# A minibinder for a HAD-superfamily hydrolase

The target was a HAD-superfamily hydrolase (subfamily IA, variant 1) from the unclassified Microgenomates group, or possibly one domain of that protein.

Target sequence: MINAVIFDFDGVIADSLGVALQTVNQFLRYWRKKPLTKDFIRAHDLEVVFHNYGTNRIQELILFLQIRSSIRKNLARISIHEHIYPIMTSMARTNALSILTWNSPNNVLDFLRIHHLHNYFVAVHGNFLMFNKEKGINDLVNKENLRKECVVYIGDEPRDVRAAKKAGVKSIAVDWGYSDRQLLEKAFPDAIASNSEQLLDLIAKI

Starting binder, 71 residues: MLELVPLKFLDNVESDDDDVDDDGSKYITVEEYEERRKRGRRRATPAEFRKNPRLQRRFVRLIRAALSDDR

Folding the sequences together gives this model.
């Protein structure tokens, strides 16, 4: 029985893909590469995309920091995904809610406060120096004294699914964020949700 | 071979917190967030970043972590 839910932020809660894409395309233009489209990003694993453009780890770090800065500067223009509002009260009654993100915890908390959502959550765990979400999930489980069999991780990319599997927690992928359903299916999540009703039902059943 | 980091991108590095775990992760409860907000916090400007050794060491740790090739 699930009693703790860990969310990724970007693409699950925040509709930030547009801002992220604009930042990526500024970097690609600087590197004299063709720009990407939203459809292309959603259909391809981001790790593979950046590898094919020849980015190294320093370039990835700078891109990460620029995306983070761009989201901060555009907080007022970024929406909550419509699927999140209907489920927060119901989910918070039966589950401890936390966020695990590569994004800045301050960006996440400022955004949640603007949208009146921060009080539904226990905490935010940000990890912008390490791209290993498995460690982040394990740290969160330990800090909150959770039992892994009662934890579900909600992500929107194949890397989220892989991280949950490595950490030994259940995974539900949402298909309204950075990755489309076909790409998510290839990572073999425990389930995929397309809307709030499906997500609540899946959390109750897994 | 190291690639040069474009200088214009360094001007957008943000530093908004002093409480970062050694691995660069940060866990903040909503209660702690509200306490810190009430005290009033300020982000470092690019000029303050260039003059502040603590912020510079944090940036070096970020680069070192990115280069270490750890999972």

The site examined on the target took in a helical stretch from R57 to K73, helical residues between P105 and N119, a strand from A123 to N127, and the loop that follows it. K135, K143 and E144 lay nearby.

Every structure and binding outcome here came from prediction, and none was measured. Each mutant was made from the working design, the best so far, and compared with it. At first this was the starting binder, which could not be placed reliably on the target.

## 1. Y27R, R37K and A66P

The substitutions fell in the binder's strand (Y27), second helix (R37) and fourth helix (A66), none with established contacts. Applied to the working design, the set was predicted to disfavor binding and was dropped. The mutant also lacked a reliable pose, so contacts offered no explanation. Proline tends to disrupt helices, but its effect was not isolated.

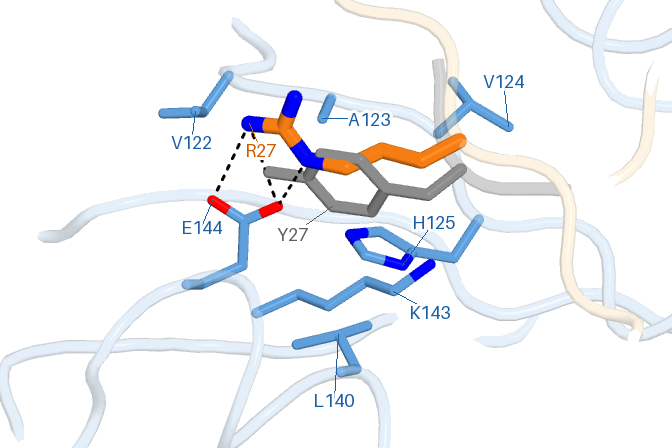
Y27R near target A123, H125, K143 and E144, with the old side chain in gray, the new one in orange and target residues in blue. Throughout, dashed lines are the polar contacts of just the one model drawn; only those that persist from model to model count as bonds in the text.

## 2. G24I and Y27N

Binder G24 sat in the loop before the strand holding Y27, and neither had a known partner. Taken together, the substitutions appeared to disfavor binding in the model and were discarded. The binding position remained uncertain. Losing a flexible glycine or introducing asparagine, a poor strand former, could have mattered.

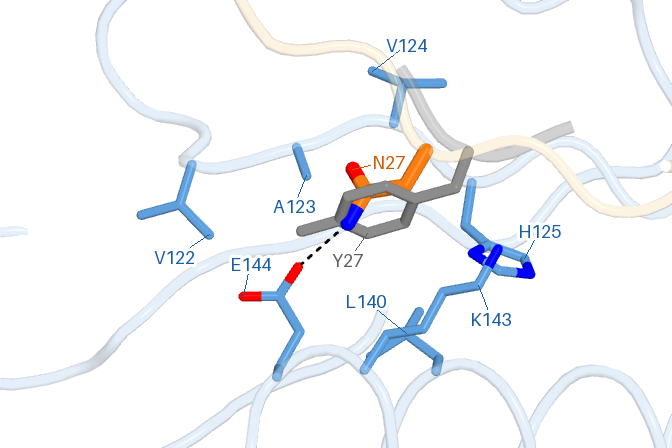
Y27N with target V122 to H125, L140, K143 and E144.

## 3. K8E

K8, in the binder's first helix, had no assignable contacts. Of the two, the working design and the K8E mutant, the better predicted binder was the mutant, which became the working design.

The binder now had a credible pose, with E8 hydrogen-bonded to target Q66. That target helix also carried R68, R72 and K73, so removing a positive charge may have counted as much as the new bond.

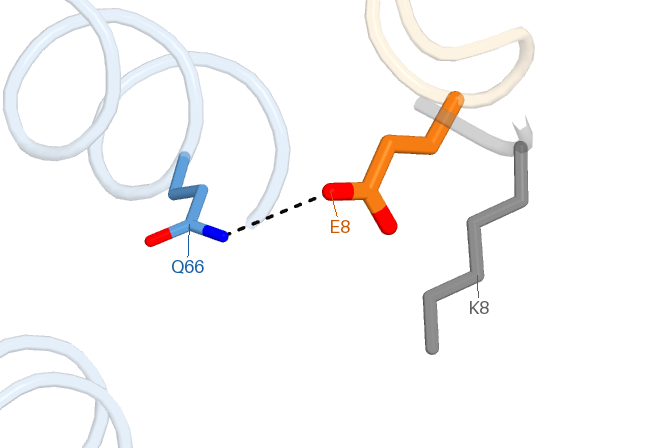
K8E beside target Q66, with the old binder laid onto the new pose.

## 4. K26E

K26, in the binder's strand, rested against target P105 and shared a backbone hydrogen bond with G126. Applied to the working design, K26E was predicted to be binding-neutral and was not kept.

E26 preserved both interactions and added hydrogen bonds with target H125 and N127. Elsewhere, contacts shifted in both directions, with binder I28 reaching target L109 and binder F9 leaving target L65. Tolerance of a charge reversal suggested that this position worked mainly through its backbone.

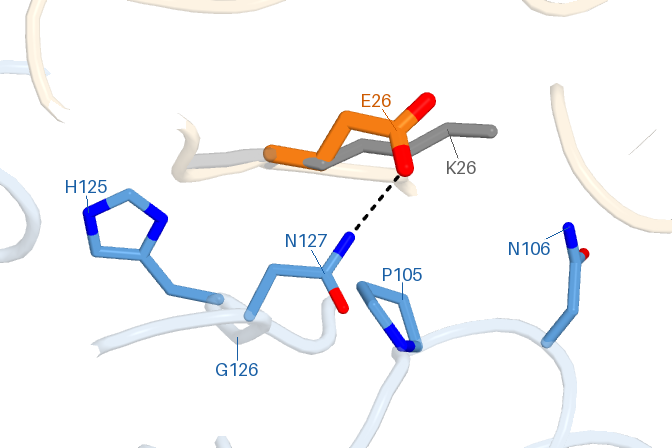
K26E with target P105, H125, G126 and N127.

## 5. Y33K and E34S

Both residues lay in the binder's second helix. Y33 packed against target L109 and D110 and hydrogen-bonded to D110, while E34 formed a salt bridge with target R113 and a hydrogen bond with H118. Taken together, the substitutions appeared to disfavor predicted binding strongly and were rejected.

The mutant no longer had a dependable pose. Losing the aromatic ring while putting a positive charge near target R113 was a plausible cause, although the two changes could not be separated here.

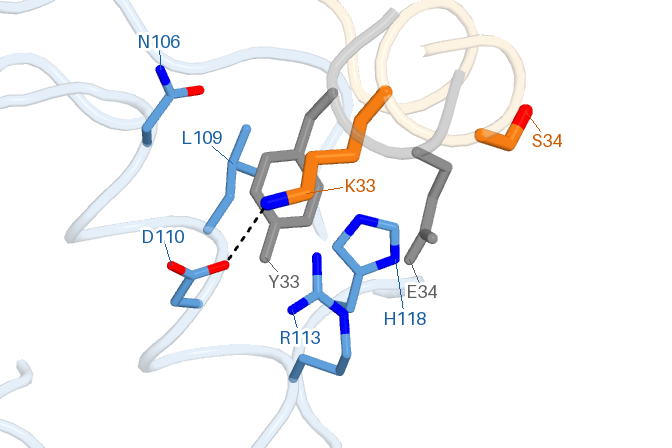
Y33K and E34S with target L109, D110, R113 and H118.

## 6. K26R

Binder K26 still lay against target P105, its backbone paired with G126. Of the working design and the K26R mutant, neither was the better predicted binder, so lysine stayed.

R26 made the same contacts. Elsewhere, binder D11 met target S69, and binder R71 approached the like-charged target R57. As with glutamate, the identity of the long polar side chain at position 26 seemed to matter little.

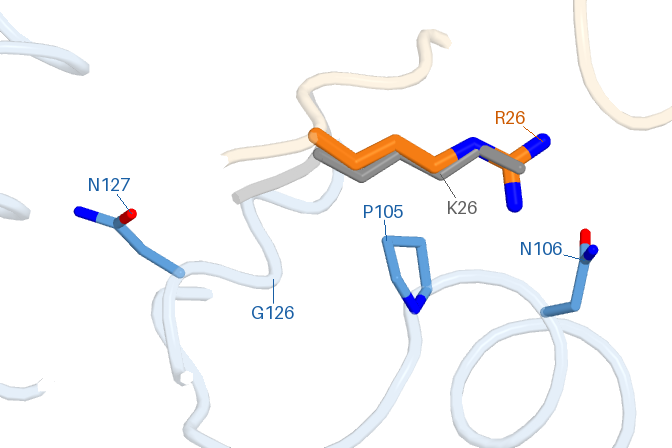
K26R with target P105, N106, G126 and N127.

## 7. E34Q

Binder E34 had its salt bridge to target R113 and its hydrogen bond to H118. Applied to the working design, E34Q was computed to be binding-neutral and was set aside.

Q34 gave up both interactions and hydrogen-bonded to target N119. The salt bridge therefore looked dispensable, which shifted suspicion for mutant 5 toward Y33K without proving the case.

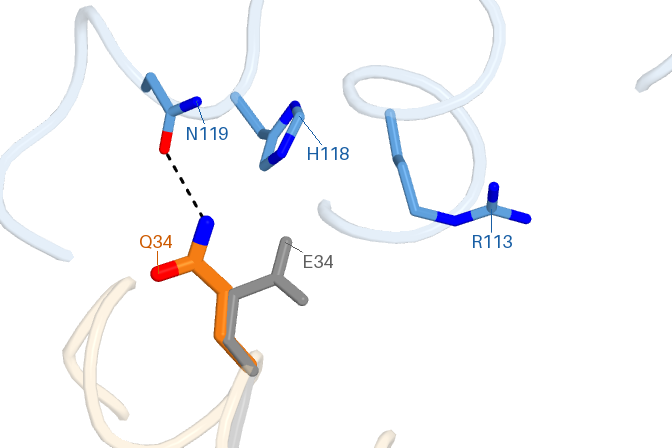
E34Q with target R113, H118 and N119.

## 8. E8D, E14D and R71M

Binder E8 hydrogen-bonded to target Q66. Two binder loop residues, E14 and R71, packed against and hydrogen-bonded to target N106 and F131 respectively, the latter through the target's backbone. Taken as a set, the substitutions appeared binding-neutral in the prediction and were not retained.

D8 formed a salt bridge with target R68, while D14 and M71 made no lasting contact. Either the new bridge offset the losses or the loop contacts had been worth little.

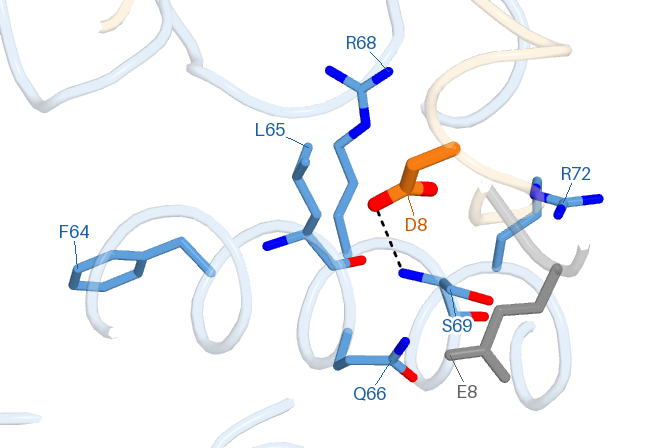
E8D with target L65, Q66, R68 and S69, with the old binder laid onto the new pose.

## 9. E34L

This substitution put a nonpolar side chain where binder E34 engaged target R113 and H118. Between the working design and the mutant, the prediction favored neither, and E34 remained.

L34 packed against target H118, and binder R37 gained a salt bridge to target D110. Acid, amide and hydrocarbon had all fared alike here, perhaps because each found its own partner.

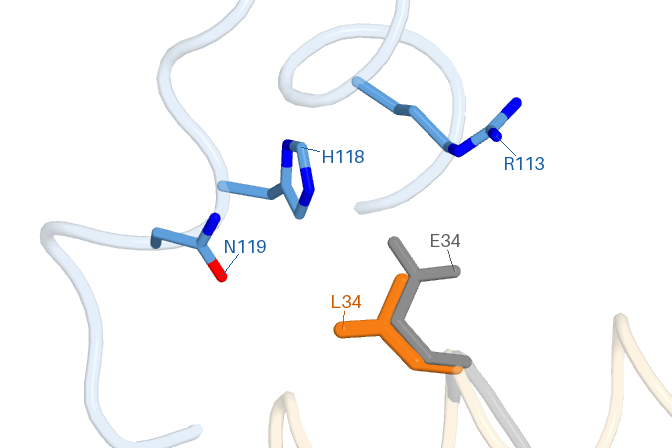
E34L with target R113, H118 and N119.

## 10. Y27R

Y27, in the binder's strand, lay against target A123, H125, K143 and E144 and hydrogen-bonded to E144. Applied to the working design, Y27R was predicted to favor binding and was carried forward.

R27 kept the packing on target A123 and H125 and formed a salt bridge with E144. Arginine probably suited the spot because its long stem could cover the strand while its charged tip reached the acid. Binder E8 and I28 also gained packing, while binder V30 and I63 lost contacts. The same substitution had been part of mutant 1, where different companions and the lack of a stable pose may have masked its value.

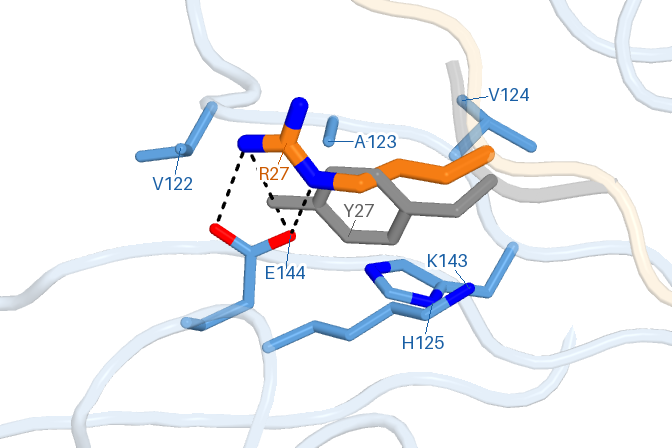
Y27R with target A123, H125, K143 and E144.

## 11. E8L and K26Q

Binder E8 now packed against target L65 and Q66, and binder K26 held its contacts with target P105 and G126. Taken together, the substitutions appeared to favor binding in the model, and both entered the working design.

L8 extended the packing to target I62, while Q26 reproduced the lysine's contacts. Leucine was a natural match for the nonpolar patch formed by target I62 and L65. Given the earlier indifference of position 26, E8L was the likelier contributor, though it was not tested alone.

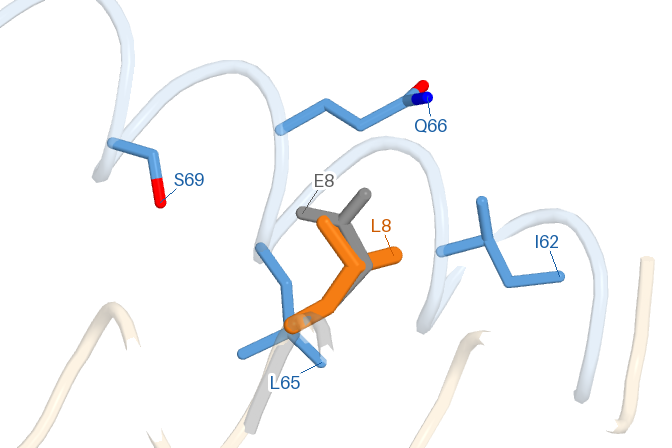
E8L with target I62, L65, Q66 and S69.

## 12. P6L, E48D and V60A

These positions sat in the binder's first, third and fourth helices, and none touched the target consistently. Of the two designs, the better predicted binder was the mutant, which became the working design.

The new side chains also stayed off the target, so direct contacts did not explain the gain. Elsewhere, binder V5 reached target L61, binder D23 moved away from the like-charged target D139, and binder L62 left target F128. Replacing proline and valine with better helix formers may have steadied the binder, but no single substitution could be credited.

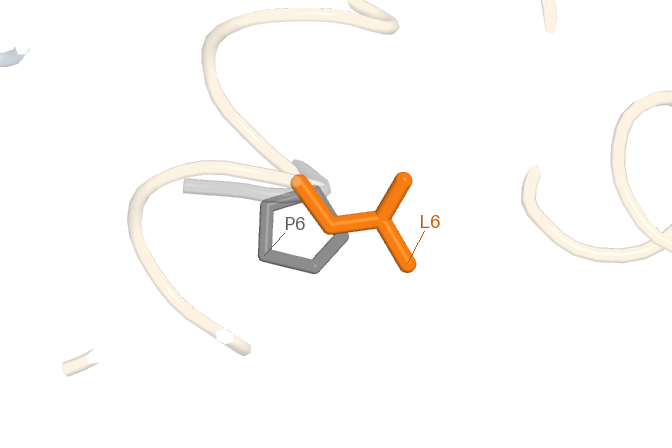
P6L, with no target residue close enough to be drawn.

## 13. L8I and F9V

In the binder's first helix, L8 packed against target I62, L65 and Q66, and F9 against target F128. Applied to the working design, the pair was predicted to disfavor binding and was dropped.

I8 kept the leucine's partners, but V9 lost target F128 and only grazed L65. Binder V5 also left target L61, and binder D23 again neared target D139. New contacts from binder G24 and R27 evidently did not compensate. The missing aromatic ring was a likely cause, although both replacements were also β-branched and less suited to a helix.

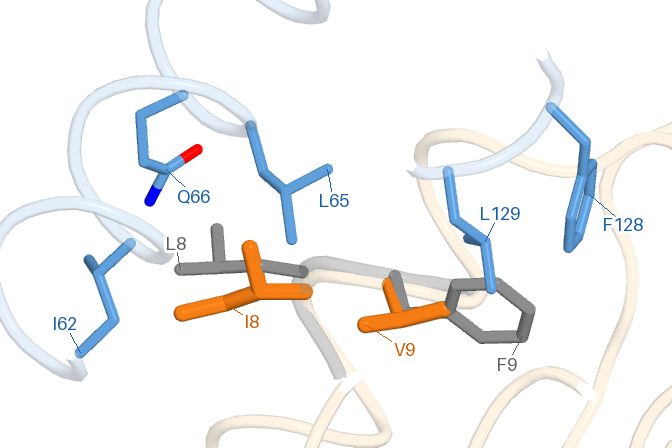
L8I and F9V with target I62, L65, Q66, F128 and L129.

## 14. D17Q

D17 lay in a binder loop without a regular target partner. Taken on its own, D17Q appeared binding-neutral in the calculation and was not kept. Q17 made no persistent contact either, so removing the charge probably had little bearing on the interface.

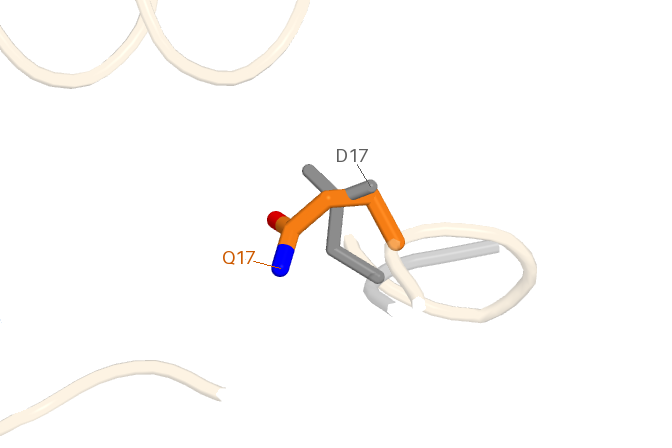
D17Q, with no target residue near enough to be shown.

## 15. R58E and I63A

In the binder's fourth helix, R58 brushed target F128 and I63 lightly touched target L61. Of the two designs, the better predicted binder was the working design, which was retained.

E58 only skimmed target L129, and A63 lost contact. Binder D23 drew close to target D139, while binder G24 and R61 gained contacts with target F128 and L129 respectively. These changes did not clearly explain the decline. The smaller side chain at position 63 may have loosened the binder's own packing.

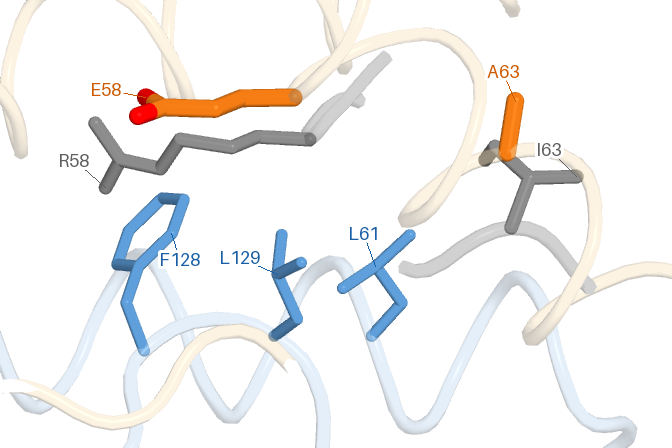
R58E and I63A with target L61, F128 and L129.

## 16. Y33I

Binder Y33 packed against target L109, D110 and R113 and hydrogen-bonded to D110. Applied to the working design, Y33I was predicted to disfavor binding and was rejected.

I33 kept target L109 and reached H118, but lost D110 and R113. Binder I28 gained packing on target N106, while binder R41 lost its hydrogen bond to that residue and binder V30 left target H118 and N119. Tyrosine seemed to supply both a broad ring and a hydroxyl for D110, a combination that neither isoleucine nor the lysine of mutant 5 could offer.

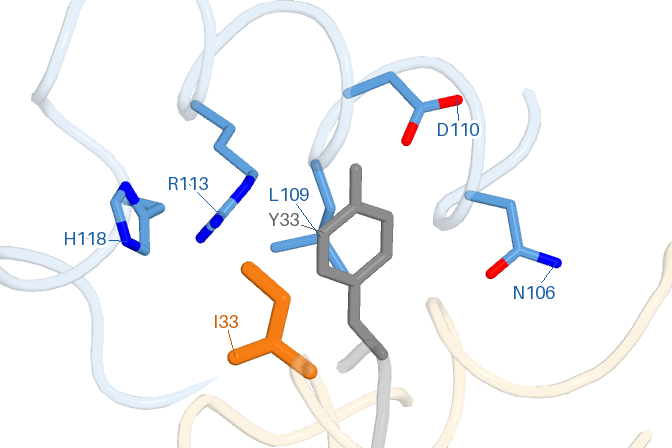
Y33I with target N106, L109, D110, R113 and H118.

## 17. L62M

L62, in the binder's fourth helix, rested on target L61. Taken on its own, L62M appeared binding-neutral in the prediction, and leucine stayed. M62 touched target L65 and L129 as well as L61, so the longer, more flexible side chain apparently spread further without fitting better.

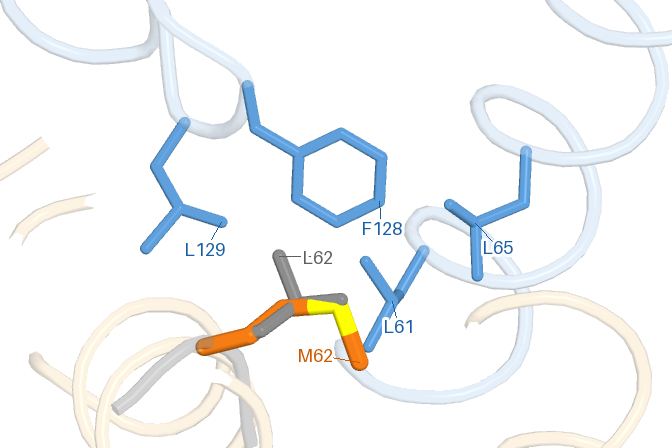
L62M with target L61, L65, F128 and L129.

## The final design

The best design overall was mutant 12, which differed from the start by P6L, K8L, K26Q, Y27R, E48D and V60A. It was predicted to bind far better than the starting binder, and its interface was modelled with confidence.

Final sequence: MLELVLLLFLDNVESDDDDVDDDGSQRITVEEYEERRKRGRRRATPADFRKNPRLQRRFARLIRAALSDDR

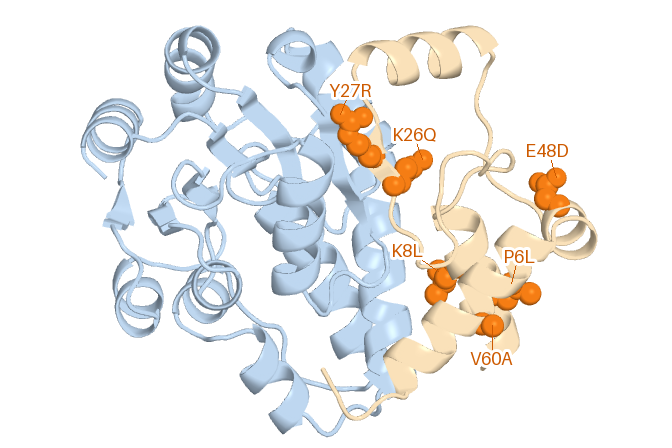
The whole final complex, with the target in pale blue, the binder in pale orange and side chains that differ from the start as orange spheres.

## What this target wanted

The predictions favored nonpolar side chains along the binder's first helix, with V5 and L8 covering the target patch of L61, I62 and L65, and aromatic F9 against target F128. Beside these, binder D11 formed salt bridges with target R72 and K73, and binder N12 hydrogen-bonded to target S69, though neither was varied.

The binder's strand paired with the target's, position 26 to G126 and position 28 to V124. Position 26 accepted long polar side chains of either charge, while position 27 did best with arginine reaching target E144. In the second helix, the predictions favored tyrosine at position 33 against target L109, D110 and R113. Binder positions 17, 34 and 62 tolerated the single substitutions tried.

The changes to avoid, on these predictions, were lysine at binder position 8 and replacement of Y33, along with the paired substitutions L8I with F9V and R58E with I63A. Extra contacts alone, as with K26E and L62M, did not improve predicted binding.